Student: The target is the TfoX C-terminal domain-containing protein from Gimesia.

Target sequence: MAADALQDSIPIEKLRNLGPKSAHWLQQVGIRTCGDLKQTGAVAAYLLVKQQQTRCSLNLLYALQGALTGVHWNQLTEKTRQQLRAEARSE

Starting nanobody: QVQLVESGGGVVQTGDSLMLSCTVSGHTFKRAVIGWFRQTPRKQREFVAAIRWTDGSTIYGNSVKGRFTVSRDNAKNMVYLRMNSLKPEDTAVYFCAVGPAVGNRAPEPIMYIYWGQGTQVTVSS

The predicted pose of the binder on its target:
């Protein structure tokens, strides 16, 4: 995309699927931009947040994946959700 | 499952060298960073050194620069901490840890998801 550099610099609080609370949580673990999130990946970002925020739910994992792929979190396929859950549990 | 196992700790004299090893397996991070931290009874965990798994780039804590070297052997799933010119103030429990690489925050313990059990290093006068 011709705007890859612009898209990468977009602050995390401006991404779809993410509200102020989840954006704050991501910022606390060093994920401040879309580029940071792309480099980290949805599962790793979720795991970083979850270790600091016990109220963090799987909805954040789905929201992060949706934000990276440009879809609303509730439109992720069940196959995708299952894959995300499996990766998040491979610890 | 994710496993981090440190080894190589022990009791040594001031001026000695020691090498710690950490076996790191089972994580799924795209860009893993492996860090060494140490803890004494008085202080929070102190950052020692870190190495990025994929390209071998390293970062050192100020108190150990020039004396300690971190390295990796990807084929053996090993990270090493070579500690030269040891001083009594290096006495601590040393932990290895693994997390995703995020920005320039490898020195911060919050950036690491899985931690080993630790190995004691004691440097006598």
């Amino acid at each position: 995309m011709a705007a890859d550099a612009l898209q990468d610099s977009i602050p995390i609080e401006k991404l779809r699927n993410l509200g102020p609370k989840s954006a704050h949580w991501l910022q606390q673990v060093g994920i401040r931009t879309c580029g940071d999130l792309k480099q980290t990946g949805a599962v790793a970002a979720y795991l970083l947040v979850k270790q600091q925020q016990t109220r963090c739910s799987l909805n954040l994992l789905y929201a992060l994946q949706g934000a990276l792929t440009g879809v609303h979190w509730n439109q992720l396929t069940e196959k995708t959700r299952q894959q995300l859950r499996a990766e998040a549990r491979s610890e | 499952q994710v496993q981090l196992v440190e080894s190589g700790g022990g009791v040594v004299q001031t001026g000695d060298s020691l090498m710690l090893s950490c076996t790191v397996s089972g994580h799924t991070f795209k860009r893993a960073v492996i860090g060494w931290f140490r803890q004494t009874p008085r202080k929070q965990r102190e950052f020692v050194a870190a190495i990025r798994w994929t390209d071998g780039s390293t970062i050192y804590g100020n108190s150990v620069k020039g004396r300690f070297t971190v390295s990796r052997d990807n084929a053996k799933n090993m990270v090493y901490l070579r500690m030269n010119s040891l001083k009594p103030e290096d006495t601590a429990v040393y932990f290895c840890a693994v997390g995703p690489a995020v920005g320039n925050r490898a020195p911060e313990p919050i950036m690491y998801i899985y931690w080993g059990q630790g190995t004691q290093v004691t440097v006598s006068s």

Tutor: The structures and all effects on binding described here come from computation, not experiment.

Student: Numbering sequentially along each chain, the first trial changes the nanobody's threonine 28 to valine and arginine 105 to tyrosine. What happens?

Tutor: The pair is predicted to be very damaging. Thr28 in CDR1 only grazes the target, whereas Arg105 in CDR3 hydrogen-bonds to the backbone of target Gln28 and rests against Gly30. Losing that bond may matter, but the variant has no reliable pose to inspect. The starting design stays.

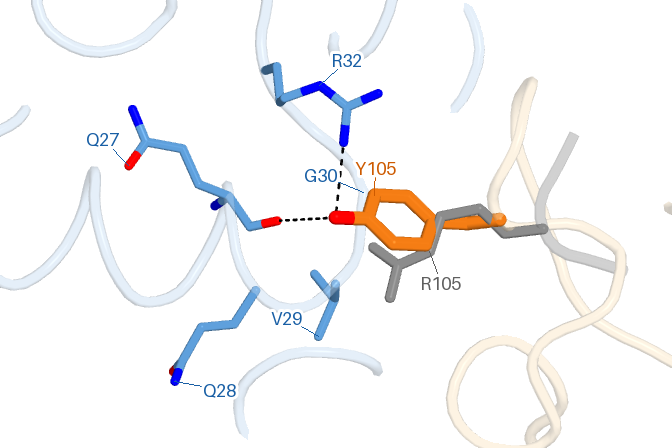
Arginine 105 to tyrosine near target Gln28, Gly30 and Arg32, with the old side chain gray, the new one orange and target residues blue. These views use one predicted model apiece and draw its polar contacts as dashes; the text follows the consensus of the predictions, so the two can differ.

Student: What about arginine 31 to threonine with isoleucine 110 to methionine?

Tutor: Predicted affinity is higher, making this the best design so far. Thr31 gives up arginine's hydrogen bond to target Gln39. In CDR3, Met110 keeps isoleucine's backbone bond to target Gln51 and its packing against Gln52. Flexible methionine may fit better, though the contacts don't explain the gain.

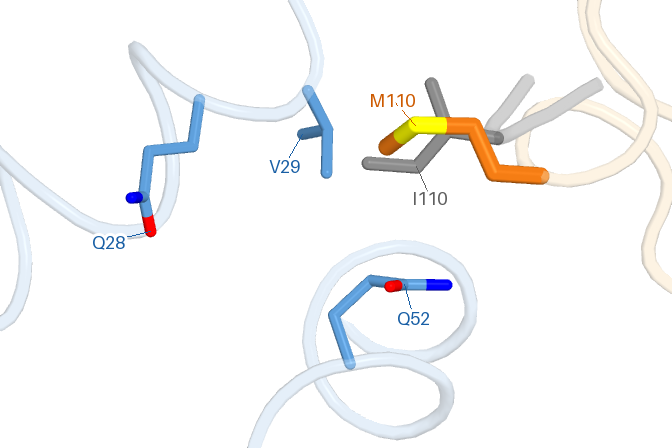
Isoleucine 110 to methionine beside target Gln28, Val29 and Gln52.

Student: And threonine 31 to arginine with alanine 101 to glutamine?

Tutor: These are expected to help, and both carry forward. Arg31 regains its hydrogen bond and packing with target Gln39, while CDR3 position 101 trades a faint touch on Gln39 for one on Thr40. The restored bond is a plausible cause, though neither substitution is isolated.

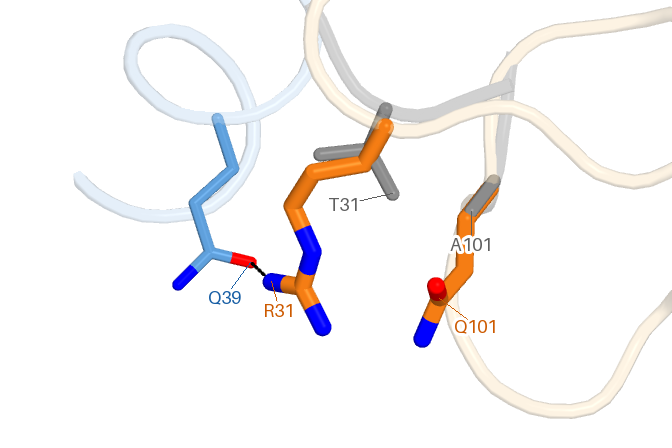
Threonine 31 to arginine and alanine 101 to glutamine, with target Gln39.

Student: How do lysine 30 to arginine and isoleucine 113 to methionine fare?

Tutor: The variant is predicted to bind much more weakly, and cannot be placed with confidence. In the best design so far, Lys30 hydrogen-bonds to the backbone of target Lys38, and Ile113 sits against target Leu47 and Leu48. Both substitutions preserve the general chemistry, so shape may matter at one or both sites.

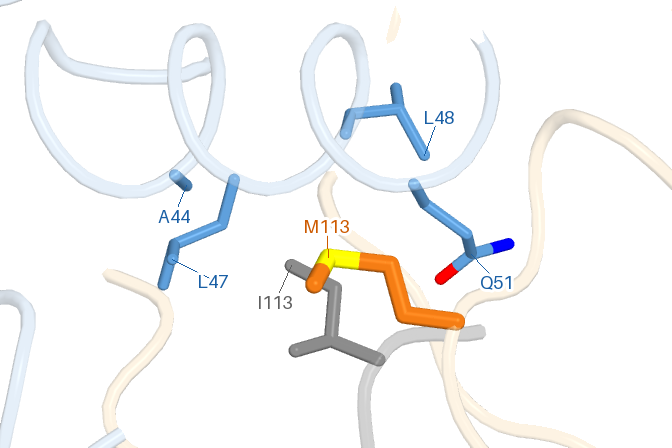
Isoleucine 113 to methionine among target Ala44, Leu47, Leu48 and Gln51.

Student: Next come arginine 52 to aspartate, glutamine 101 to lysine and glycine 103 to arginine.

Tutor: This design is predicted to bind more tightly and becomes the best design so far. Gly103 had no steady contact, but Arg103 forms a salt bridge with target Asp36, hydrogen-bonds to the Gly30 backbone and packs against Asp36 and Arg32, despite the latter's like charge. Position 52 in CDR2 still makes no lasting contact, and Lys101 only brushes target Thr40. The nanobody loses hydrogen bonds from Arg31 to target Gln39 and from Arg105 to the Val29 backbone. Arg103 looks the likeliest contributor, but all three changed together.

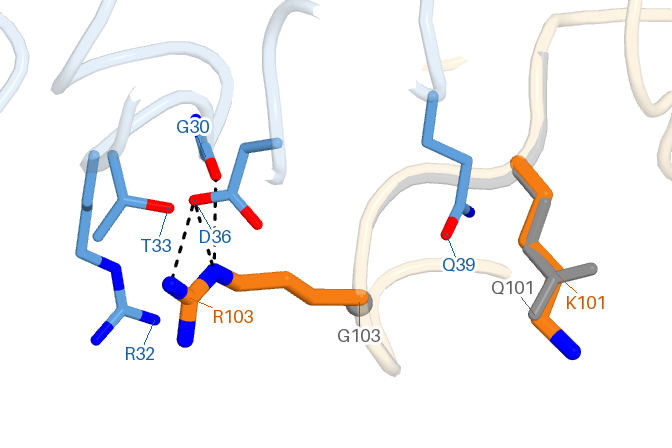
Glycine 103 to arginine and glutamine 101 to lysine, with target Gly30, Arg32, Asp36 and Gln39.

Student: What follows from arginine 105 to phenylalanine and tyrosine 114 to histidine?

Tutor: They are expected to hurt. Phenylalanine cannot donate arginine's hydrogen bond to target Gln28 and loses steady contact, while Arg103 loses its bond to target Gly30. Tyr114 only skimmed target Leu47; His114 bonds to target Glu91, which the nanobody's Thr28 and Phe29 now also reach. Those gains apparently fail to compensate.

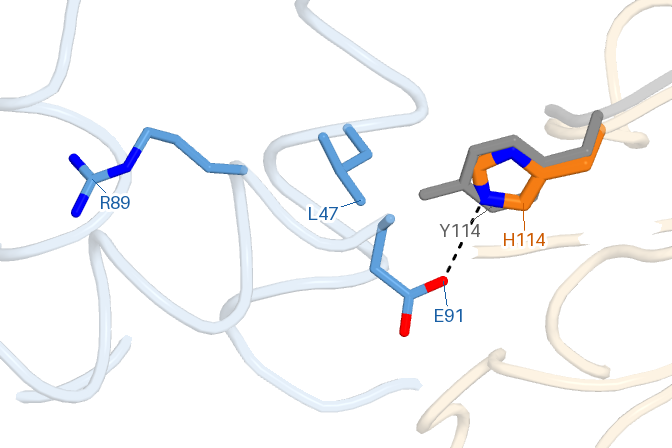
Tyrosine 114 to histidine, with target Leu47, Arg89 and Glu91.

Student: And arginine 103 to asparagine with tyrosine 114 to glutamate?

Tutor: Predicted affinity is lower. Asn103 preserves the bond to the target's Gly30 backbone, but this shorter, neutral residue loses the Asp36 salt bridge and the packing. That suggests the hydrogen bond alone is insufficient, although Glu114 also brings a negative charge near target Glu91.

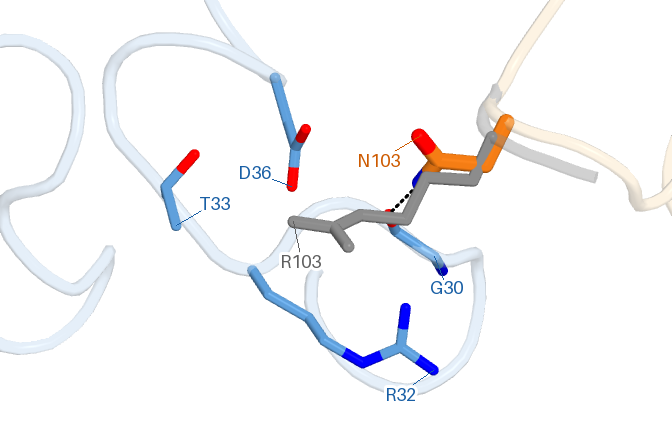
Arginine 103 to asparagine beside target Gly30, Arg32 and Asp36.

Student: What about phenylalanine 29 to asparagine and arginine 105 to glycine?

Tutor: A large loss of affinity is predicted, with no dependable pose. Phe29 in CDR1 normally covers target Ala44, a nonpolar contact ill suited to asparagine. Glycine removes the side chain that reaches target Gln28, Val29 and Gly30. Either loss could be responsible.

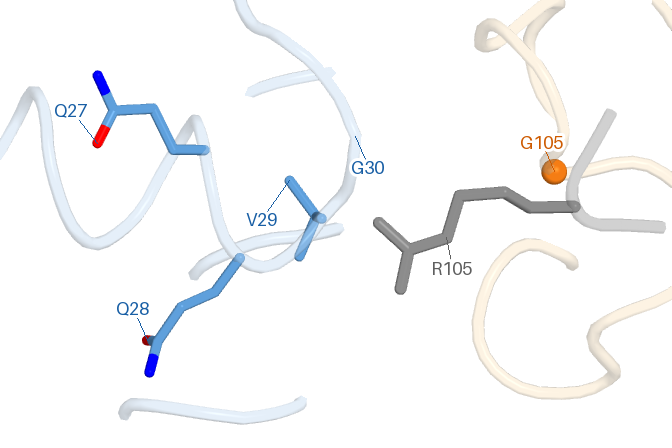
Arginine 105 to glycine near target Gln27, Gln28, Val29 and Gly30.

Student: How about arginine 105 to lysine with tyrosine 114 to glycine?

Tutor: Predicted affinity falls sharply. The nanobody sits differently, with Lys105 bonding to the backbone of target Gln39 instead of Gln28, and Gly114 making no steady contact. Positive charge alone may not replace arginine's branched hydrogen-bonding tip, though glycine could also loosen the base of CDR3.

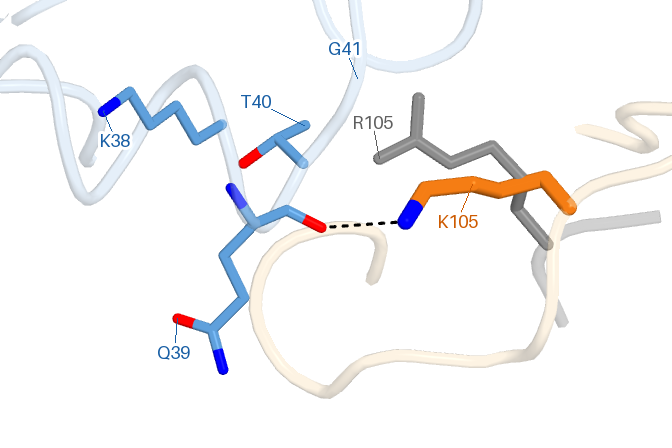
Arginine 105 to lysine near target Lys38, Gln39 and Thr40, with the old binder laid onto the new pose.

Student: Then phenylalanine 29 to valine and arginine 105 to isoleucine?

Tutor: The model predicts weaker binding. Val29 in the nanobody still meets target Ala44, but nonpolar Ile105 loses arginine's contacts, and Arg103 loses its bond to target Gly30. Lys101 and Val102 gain backbone bonds to target Gln39, suggesting that the loop shifts without making up the loss.

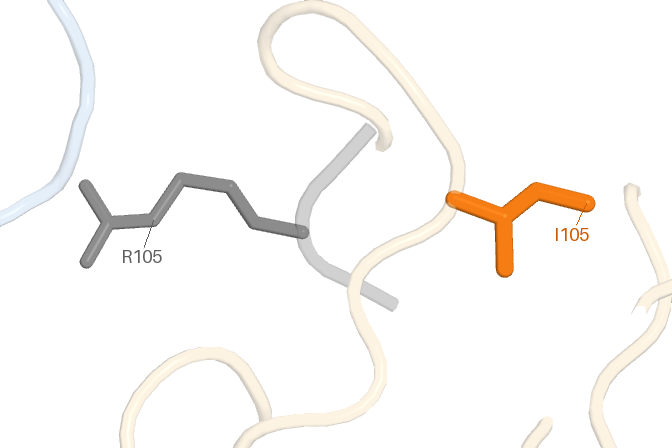
Arginine 105 to isoleucine, with the old binder laid onto the new pose and no target residue close enough to draw.

Student: And phenylalanine 29 to alanine with arginine 105 to glutamate?

Tutor: These are expected to hurt badly. Neither new residue holds a contact, and Lys30 loses its bond to target Lys38. Alanine is probably too small to reach target Ala44, and glutamate cannot donate a hydrogen bond to a backbone carbonyl.

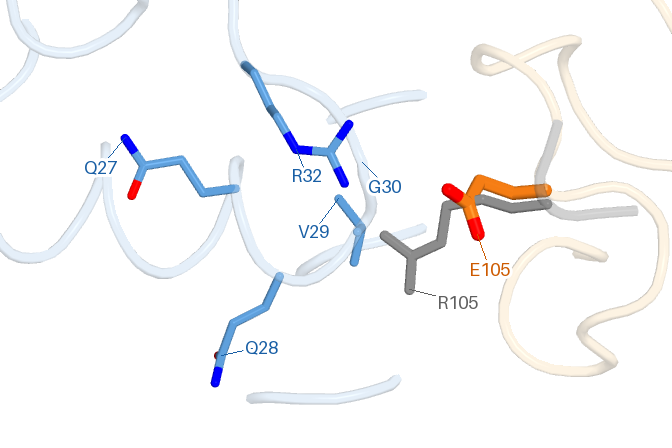
Arginine 105 to glutamate, with target Gln28, Gly30 and Arg32.

Student: What do arginine 103 to leucine, methionine 110 to asparagine and methionine 111 to phenylalanine do?

Tutor: Together they are predicted to be severely damaging. Leu103 loses all of arginine's contacts. Asn110 keeps the backbone bond to target Gln51 but not methionine's packing on Val29 and Gln52. Phe111 still lies against target Val29, as methionine did, while Arg105 loses its bond to Gln28. The blame cannot be apportioned.

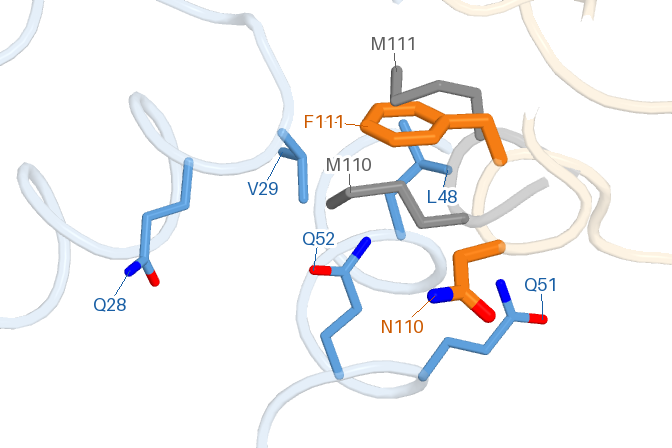
Methionine 110 to asparagine and methionine 111 to phenylalanine near target Val29, Gln51 and Gln52.

Student: How do phenylalanine 29 to tryptophan and tyrosine 114 to phenylalanine compare?

Tutor: They are predicted to weaken binding. Trp29 keeps the contact with target Ala44 and Phe114 gains one with target Ser90, but Lys30 no longer bonds to target Lys38. The larger ring may displace its neighbor.

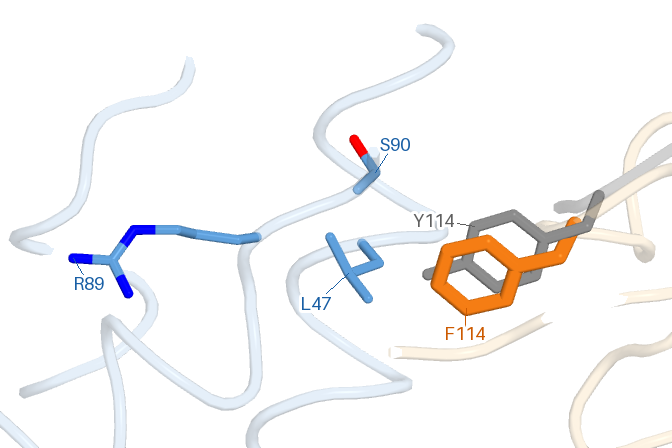
Tyrosine 114 to phenylalanine, with target Leu47, Arg89 and Ser90.

Student: And tyrosine 112 to leucine with tyrosine 114 to phenylalanine?

Tutor: Predicted affinity is far lower. Leu112 retains the backbone bond to target Gln51, and Phe114 again meets Ser90, yet Arg103 loses its Gly30 bond and Arg32 packing. Tyr112 may help shape CDR3, though this substitution is not isolated.

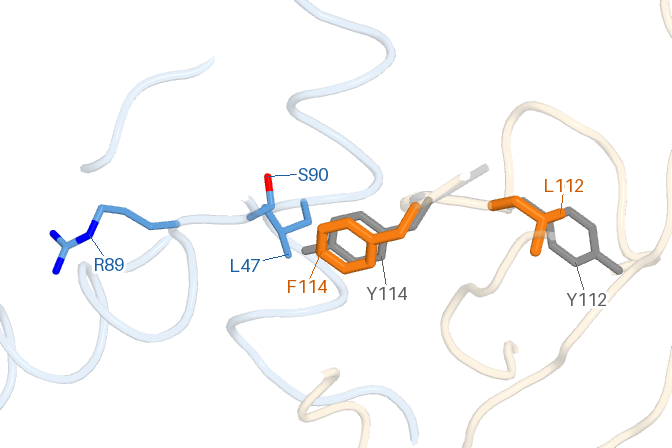
Tyrosine 114 to phenylalanine and tyrosine 112 to leucine, with target Leu47, Arg89 and Ser90.

Student: What about methionine 110 to isoleucine and tyrosine 112 to threonine?

Tutor: This variant is expected to bind much more weakly. Thr112 keeps its backbone bond to target Gln51, but Ile110 loses contact, Arg103 its salt bridge and Arg105 its Gln28 bond. Isoleucine did make contact in the starting design, so losing Tyr112 may again be unsettling the loop.

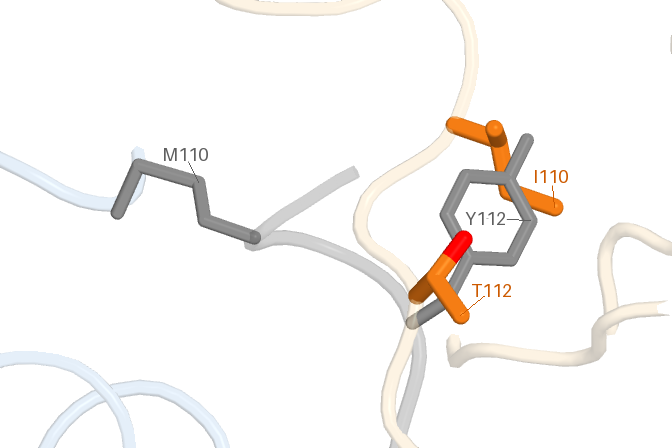
Methionine 110 to isoleucine and tyrosine 112 to threonine, with the old binder laid onto the new pose and no target residue close enough to draw.

Student: Now phenylalanine 29 to tryptophan with arginine 103 to valine?

Tutor: The predicted damage is large. Short, nonpolar Val103 replaces none of arginine's contacts with target Gly30, Arg32 and Asp36. Trp29 still touches target Ala44, and once more Lys30 loses its bond, consistent with crowding in CDR1.

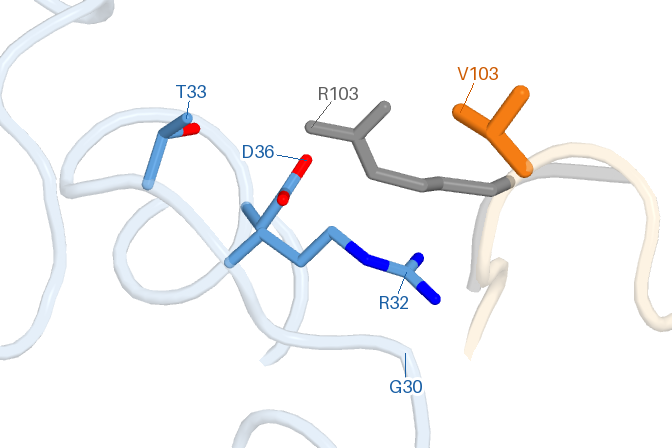
Arginine 103 to valine near target Gly30, Arg32 and Asp36.

Student: And phenylalanine 29 to tryptophan, proline 100 to isoleucine and arginine 103 to isoleucine?

Tutor: Much weaker binding is predicted, and no trustworthy pose emerges. Pro100 normally nestles against target Thr40, Ala44 and Leu48, and its ring may stiffen CDR3. With Phe29 and the salt-bridging Arg103 also replaced, proline's own importance remains uncertain.

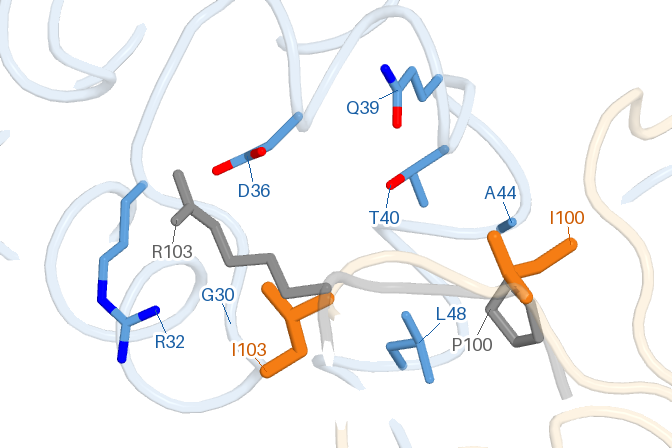
Arginine 103 to isoleucine and proline 100 to isoleucine, with target Asp36, Thr40, Ala44 and Leu48.

Student: What about phenylalanine 29 to leucine and arginine 103 to serine?

Tutor: They are expected to hurt. Leu29 only grazes target Ala44, and Ser103 scarcely reaches target Gly30, leaving no salt bridge. Lys101 gains a backbone bond to target Gln39 and Ile113 reaches Ala44, apparently without offsetting the smaller side chains.

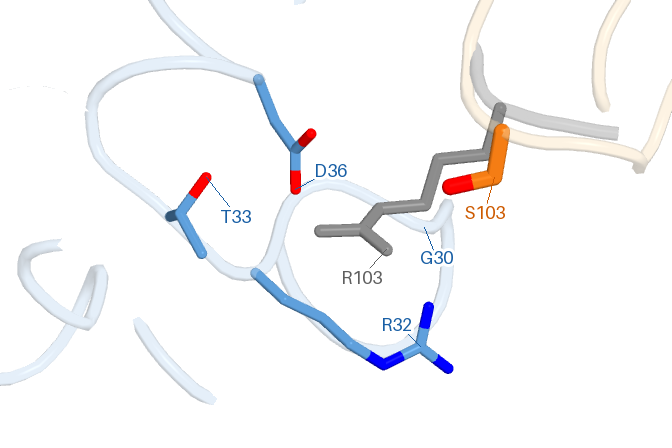
Arginine 103 to serine beside target Gly30, Arg32 and Asp36.

Student: Which design comes out best overall?

Tutor: The one from the fifth trial, predicted to bind far more tightly than the start, with a confidently modelled interface. It carries Asp52, Lys101, Arg103 and Met110.

Final sequence: QVQLVESGGGVVQTGDSLMLSCTVSGHTFKRAVIGWFRQTPRKQREFVAAIDWTDGSTIYGNSVKGRFTVSRDNAKNMVYLRMNSLKPEDTAVYFCAVGPKVRNRAPEPMMYIYWGQGTQVTVSS

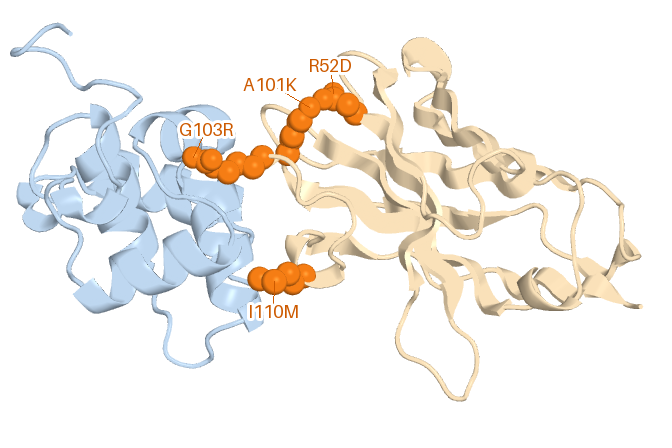
The final complex, with the target pale blue, the binder pale orange and side chains that differ from the start as orange spheres.

Student: So what does this target want from a binder?

Tutor: The predictions favor long hydrogen-bond donors in CDR3: Arg103 for target Asp36 and the Gly30 backbone, and Arg105 for the Gln28 backbone, with Val102 packed on Gly30. They favor nonpolar side chains over the target's helices: Phe29 and Pro100 at Ala44, Ile113 at Leu47 and Leu48, and Met110 and Met111 at Val29. Lys30 bonds to the backbone of target Lys38, while the backbones of Met110 and Tyr112 hold target Gln51.

They disfavor replacing either of those arginines, resizing Phe29 or removing the Tyr112 ring, and extra contacts near target Ser90 and Glu91 bring no net predicted gain. Because substitutions always came in groups, each single-position preference is an inference.